# Mutations in a nanobody against RsfS

The target is the bacterial ribosomal silencing factor RsfS.

Target sequence: MNSTDLAHRISDIIFTKKGFNVLAIDLRNLVSFTDYFVICSADSDTQVKAIADQVDKVLSDEGIKCWHKEGLRALSWVLLDYVDVVVHIFKKESRDFYNLEKLWGDAPSEKMKDPLEKTAVKAK

Starting nanobody, numbered sequentially along the chain: QLQLVESGGGLVQAGGSMRLSCAASGTIINYAMGWHRQAPGKQRELVAKILDGDTLYDDSVKGRFTISRDNTKNTVYLQMNSLKVEDTAVYYCAALQYFSAAKEYWGQGTQVTVSS

Co-folded model of the target and the binder:
């Protein structure tokens, strides 16, 4: 699975736990340590943990191991590093304060869509 | 501005060992630290990285190289054992902090030459 496919897969998993404002940031032309950030918001500490646990479980069942994890005690900002993709799970208030999107604003980004919403399938 | 200075490179016979050091000008606690290498005619490639206690290695060096860090000395090490001629390259220390506006920081590199 390439890094673009992994970023989209992680986004889909995040939506299964009602993560929102999911953004993929393409870092391939800016840094050598990783290819993508995937950033999302949650409403509560409980939801942050639920998203983190689901991403970890689903990817582990698919044979994709998390290399590094941070923030699992405070749950205001959880980081899951899958090498080619780094997942950032924020309680919504913390996301506005740290504003990673602005810090990496030179990178192309894509706002991700929940595949289960009644969004029209692109016919073109 | 984090400055990185590599040392410890040189000439070594195949099968030998060598330890590289990377001294940072400030705290490295919040950085992902890594070693990259560039062989003649090849692109620079990641060799190893460390964040806190978690390490990752390229398959070509797994079991032979060990990355470590000493946060009190702001220094990262690469212990290279069972060296092969194909390990010949310029080795670069790099740092990335995911939580800041700072981009990657790079050292100037240290030459490692493995003779047969």
């Amino acid at each position: 699975m390439n890094s673009t496919d992994l970023a989209h897969r992680i986004s889909d998993i995040i939506f299964t736990k009602k993560g929102f404002n999911v953004l993929a940031i393409d870092l391939r032309n800016l840094v050598s340590f990783t290819d993508y950030f995937v950033i999302c918001s949650a409403d509560s500490d409980t939801q942050v943990k639920a998203i983190a646990d689901q991403v970890d479980k689903v990817l582990s069942d698919e044979g994709i191991k998390c290399w590094h994890k941070e923030g699992l005690r405070a749950l205001s900002w959880v980081l899951l590093d899958y090498v080619d993709v780094v997942v950032h799970i924020f309680k919504k208030e913390s996301r506005d304060f740290y504003n990673l999107e602005k810090l990496w604003g030179d990178a192309p980004s894509e706002k991700m869509k929940d595949p289960l919403e009644k969004t029209a399938v692109k016919a073109k | 501005q984090l400055q990185l200075v590599e040392s410890g490179g040189g000439l070594v016979q195949a099968g030998g060992s060598m330890r590289l050091s990377c001294a940072a000008s400030g705290t490295i606690i919040n950085y992902a630290m890594g070693w990259h290498r560039q062989a003649p005619g090849k692109q620079r490639e990641l060799v190893a990285k460390i964040l806190d206690g978690d390490t990752l290695y390229d398959d070509s060096v797994k079991g032979r190289f060990t990355i470590s860090r000493d946060n009190t000395k702001n220094t990262v090490y690469l212990q290279m054992n069972s060296l092969k001629v194909e390990d010949t390259a310029v080795y670069y220390c790099a740092a990335l902090q995911y939580f800041s506006a700072a981009k990657e920081y790079w050292g100037q590199g240290t030459q490692v030459t493995v003779s047969s």

Nothing here rests on measurement; every structure and every effect on binding is predicted.

## 1. A94L

True or false: would A94L outperform the starting design, the initial baseline? False, the two are predicted to tie. In CDR3, A94 rests against target F33, but leucine holds no steady contact. Binder A32 and H36 lose F33 too, while a new salt bridge from binder K49 to target D81 may compensate.

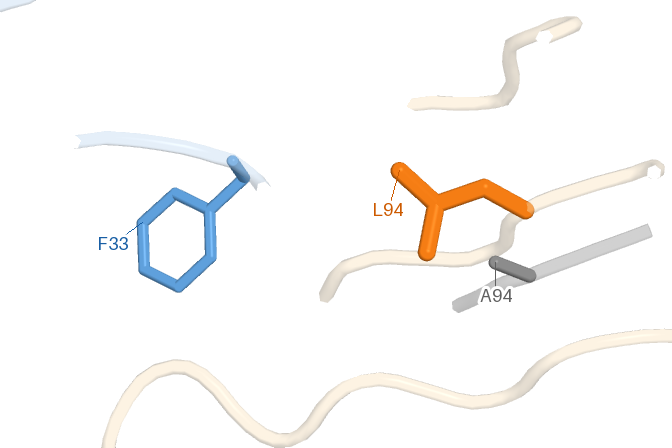
A94L beside target F33, with the old side chain gray, the new one orange and the target blue. In every panel, a dashed line is a polar contact in that particular model; the text goes by what most predictions agree on, which may be fewer bonds.

## 2. D54V+A94R

What does D54V+A94R do to binding? It severely impairs predicted binding. Valine cannot make the hydrogen bond from CDR2's D54 to target H68, and arginine brings bulk and charge beside target F33. The mutant has no reliable modelled placement, and either mutation could be responsible.

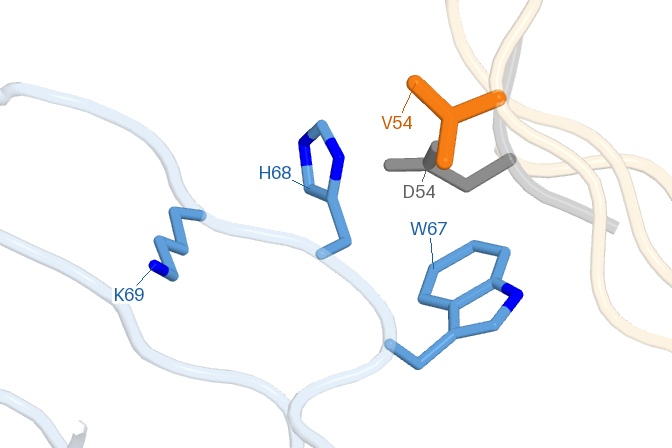
D54V with target W67, H68 and K69.

## 3. Y98A

How does binding shift, if at all, with Y98A? It is predicted to shift sharply downward. In CDR3, Y98 lies against target F37, L79 and V86 and hydrogen-bonds to D81. Alanine probably leaves this largely hydrophobic strand surface uncovered, although the mutant's position is uncertain.

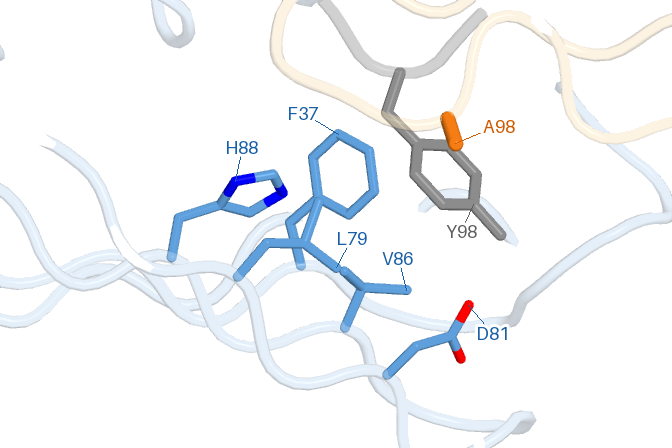
Y98A laid onto the baseline's pose, with target F37, L79, D81, V86 and H88.

## 4. I50Y+T55M

True or false: would I50Y+T55M bind better than the baseline? False, a tie is expected. In CDR2, position 50 only grazes target W67 with either side chain. Position 55 hydrogen-bonds to W67 through its backbone, which methionine also does.

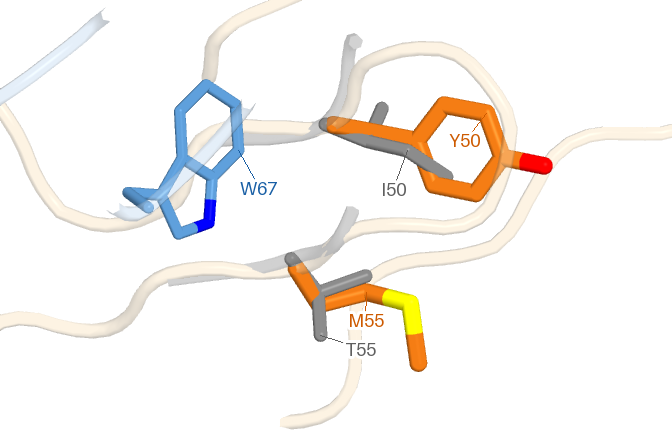
I50Y+T55M with target W67.

## 5. L56I+A101L

What effect does L56I+A101L have? It weakens predicted binding. CDR2's L56 sits against target W67 and V83, while CDR3's A101 merely brushes target L103. Altered branching or added bulk could spoil the fit, but no dependable complex emerges to distinguish them.

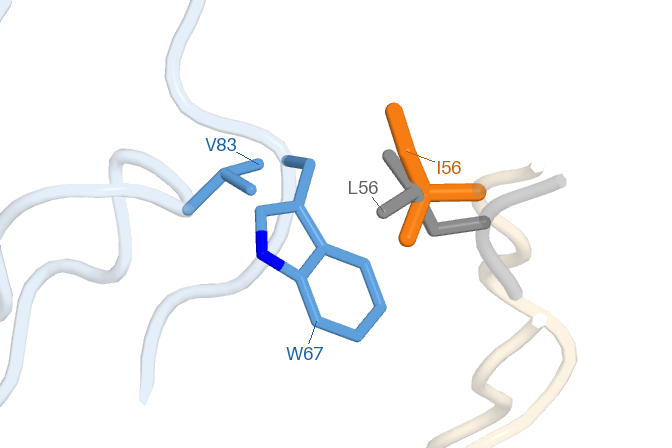
L56I with target W67 and V83.

## 6. D52I

Can you tell how binding shifts, if at all, with D52I? It falls steeply in the prediction. CDR2's D52 touches target H68 near the similarly charged E70, so removing its charge might seem helpful. Yet the mutant cannot be placed with confidence. The loop may need a small polar residue, though the contacts do not settle this.

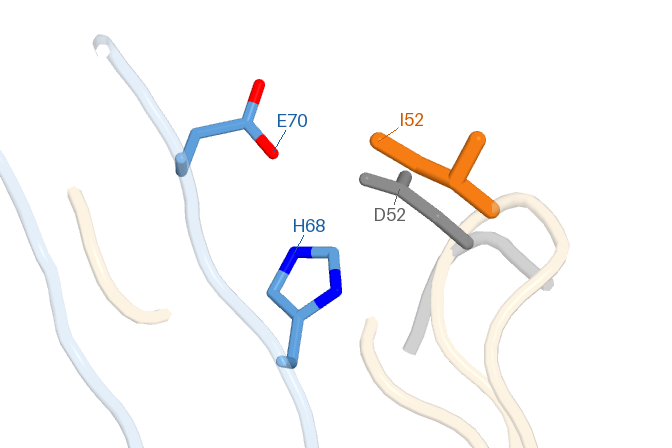
D52I with target H68 and E70.

## 7. L51T

True or false: would L51T beat the baseline? False, they are predicted to be about level. Threonine retains this CDR2 position's contacts with target W67 and H68, suggesting that leucine's larger hydrophobic surface is dispensable. Neighbouring binder D52 loses both its contact with target H68 and its proximity to E70.

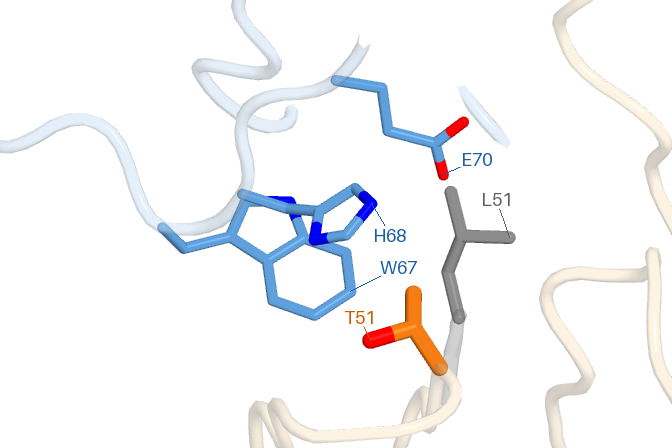
L51T with target W67, H68 and E70.

## 8. A95L

What does A95L do to binding? It is predicted to impair it. CDR3's A95 hardly reaches target F33, so lost contact explains little. Leucine might crowd the base of the loop, but the mutant's binding arrangement is unresolved.

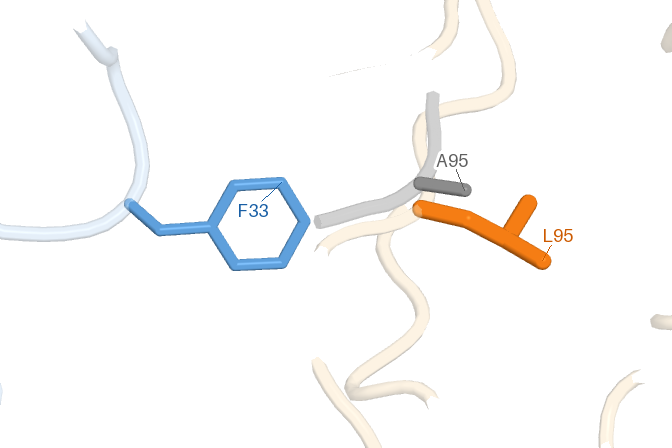
A95L with target F33.

## 9. K49Y

Which way, if either, does K49Y move binding? Predicted binding drops a long way. CDR2's K49 lies against target F33 and W67 and hydrogen-bonds to the F33 backbone. A broad, rigid ring probably cannot replace this slender, flexible donor, and no convincing pose results.

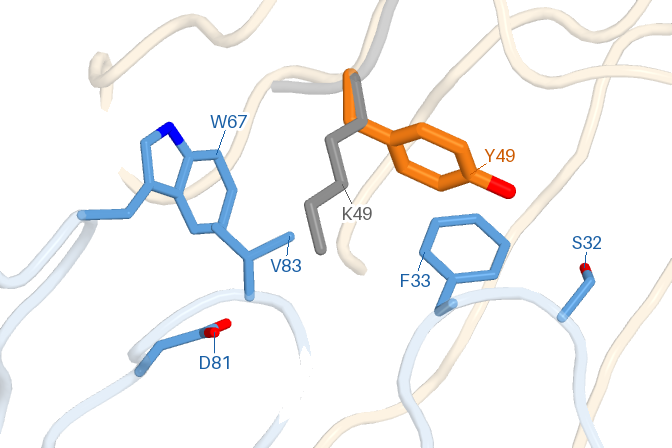
K49Y laid onto the baseline's pose, with target S32, F33, W67, D81 and V83.

## 10. D54S

True or false: would D54S outperform the baseline? False, it is predicted to underperform. Binder D54 contacts target W67 and hydrogen-bonds to H68. Serine is polar but shorter and uncharged, so it may partner the histidine poorly. The modelled complex is too uncertain to confirm this.

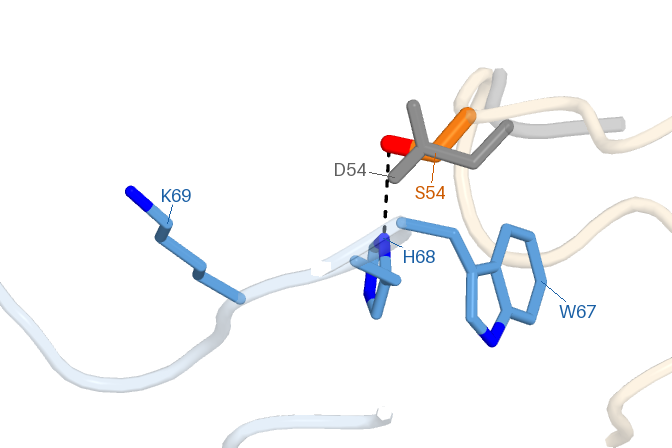
D54S with target W67, H68 and K69.

## 11. F99L+A102G

How does F99L+A102G affect binding? It greatly enhances predicted binding, and this mutant becomes the baseline. In CDR3, F99 contacts target W77 and L79. Leucine keeps W77 and trades L79 for the target's helical Y98 and L100, perhaps fitting better between strand and helix. Binder G102 skims target L103 as well as W104 and may let the loop bend more freely. Neither mutation can be credited alone.

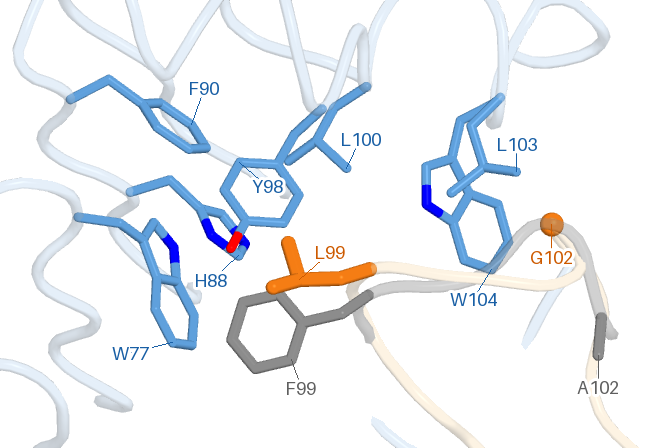
F99L+A102G with target W77, H88, F90, Y98, L100, L103 and W104.

## 12. L56W+S100I

How does binding shift, if at all, with L56W+S100I? The predicted shift is downward. Tryptophan meets the same target residues as leucine, W67 and V83, and CDR3 position 100 still only grazes target L103. Binder H36 loses a hydrogen bond to target S32, and binder L99 leaves target Y98, suggesting that the added bulk unsettles contacts elsewhere.

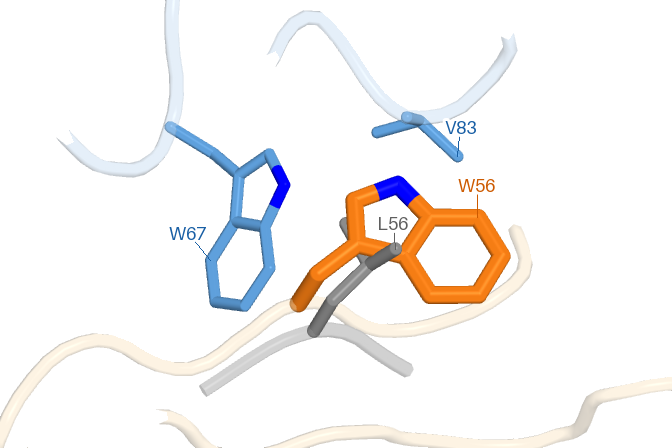
L56W with target W67 and V83.

## 13. Q97N

True or false: would Q97N outperform the baseline? True, it is predicted to bind better and is carried forward. CDR3's Q97 scarcely reaches target W104, and the shorter asparagine has no lasting target contact. Binder Y98 even loses a backbone hydrogen bond to W104, so the contacts do not explain the gain.

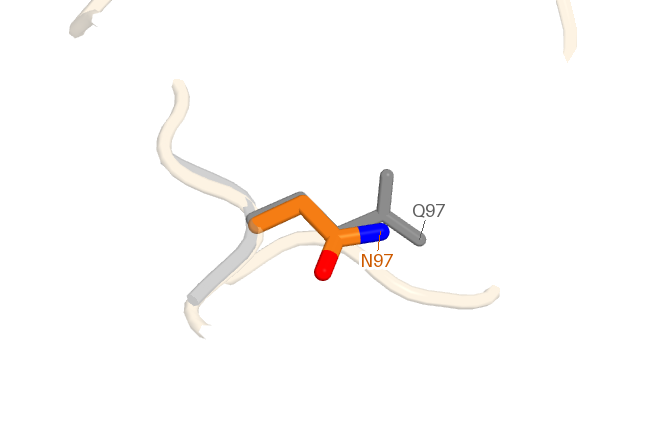
Q97N, with no target residue near enough to draw.

## 14. L96N

What does L96N do to binding? It reduces predicted binding. CDR3's L96 nestles against target V31, F33 and W104, whereas asparagine keeps only F33. A polar amide probably suits this hydrophobic cluster poorly. Binder A32 also loses target F33, and binder H36 loses target S32.

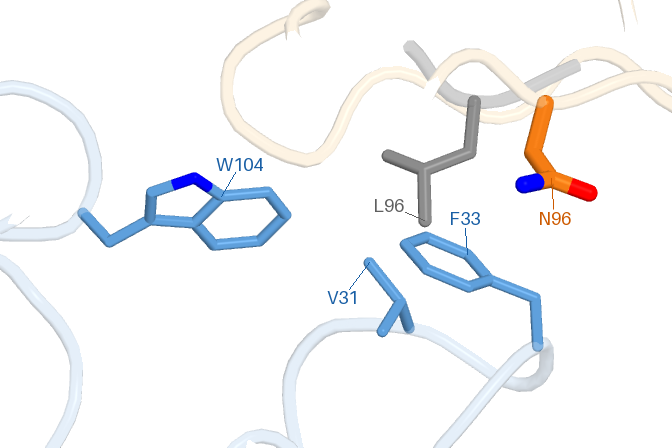
L96N with target V31, F33 and W104.

## 15. A32V

Can you tell how binding shifts, if at all, with A32V? It is predicted to shift upward, making this the new baseline. This CDR1 position still contacts target F33, and valine's extra methyl groups plausibly fill space around the ring. Binder framework residue L46 now meets F33 too, and binder Y98 regains its backbone hydrogen bond to target W104.

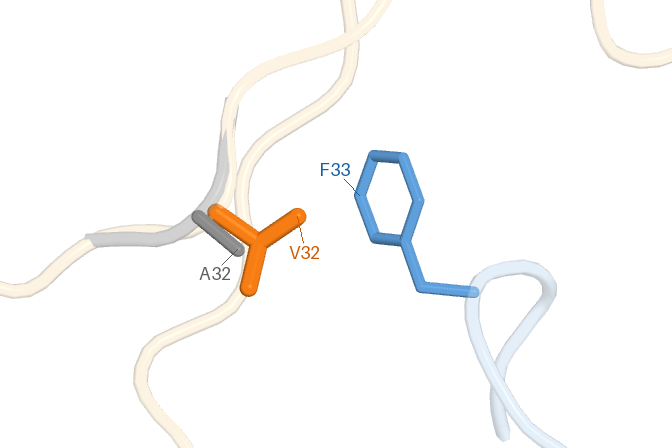
A32V with target F33.

## 16. V32F+G102L

True or false: would V32F+G102L beat the baseline? False, it is predicted to fall far behind. Phenylalanine still meets target F33, and leucine only brushes target L103 and W104. However, binder L51 and T55 lose target W67, and binder L96 loses W104. Either larger side chain could be displacing the nanobody.

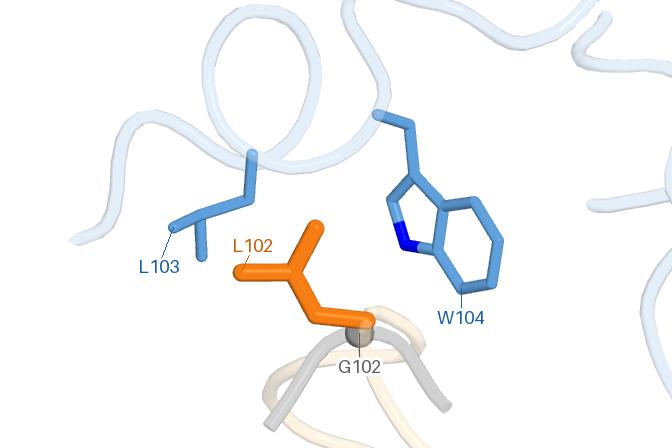
G102L with target L103 and W104.

## 17. L56R

What effect does L56R have? It leaves predicted binding essentially unchanged, so the baseline keeps leucine. Arginine preserves the contacts with target W67 and V83, probably because its long hydrocarbon stem can stand in for leucine.

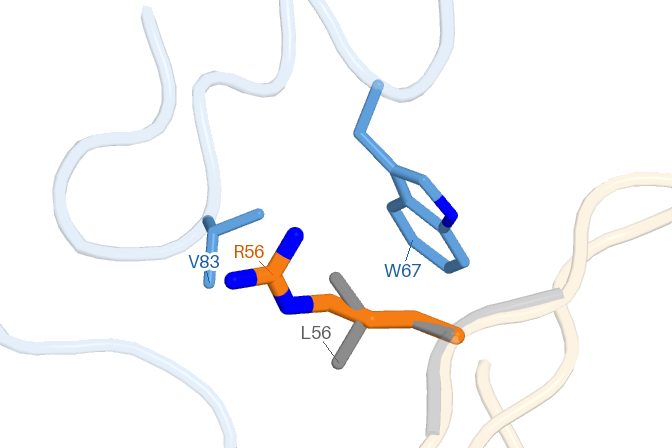
L56R with target W67 and V83.

## 18. G34W

Which way, if either, does G34W move binding? Predicted binding goes down. CDR1's G34 makes only glancing contact with target F33, while tryptophan presses against it. Binder H36, however, loses target S32 and F33, so the large ring seems to gain its contact at a neighbour's expense.

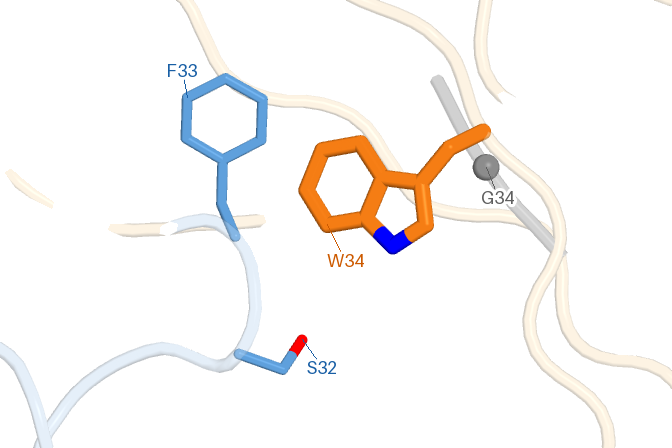
G34W with target S32 and F33.

## What the predictions favor

The best design carries A32V+Q97N+F99L+A102G and is predicted to bind far better than the starting nanobody.

Final sequence: QLQLVESGGGLVQAGGSMRLSCAASGTIINYVMGWHRQAPGKQRELVAKILDGDTLYDDSVKGRFTISRDNTKNTVYLQMNSLKVEDTAVYYCAALNYLSAGKEYWGQGTQVTVSS

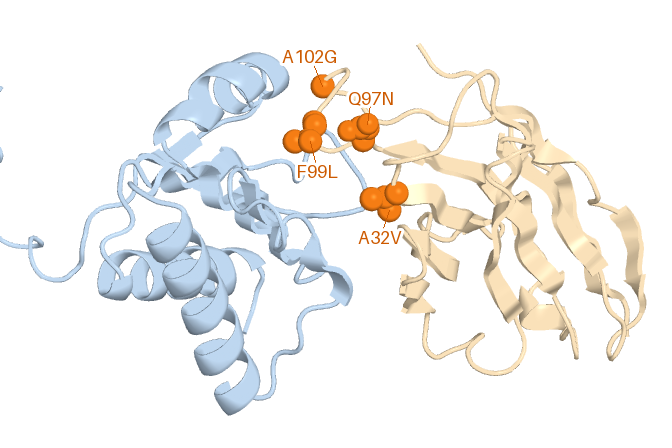
The final complex, with the target pale blue, the binder pale orange and the mutated side chains as orange spheres.

The predictions favor a snug enclosure of target F33 by binder V32, H36, L46, K49, A94 and L96, with K49 and E104 hydrogen-bonding to the target loop's backbone. Valine is preferred to alanine at 32, and leucine to asparagine at 96.

On the target's strands, they favor binder Y98, which combines hydrophobic contact with a hydrogen bond. Binder L99 and G102 are favored as a pair beside the target's helical residues, and N97 for reasons that remain unclear. Near target H68, aspartates are preferred at binder positions 52 and 54, while 51 tolerates threonine and 56 arginine.

The changes to avoid in the binder, on these predictions, are trimming Y98, making 96 polar, giving up those aspartates, and adding bulk at 34, 49 or 95, or at 32 and 102 together.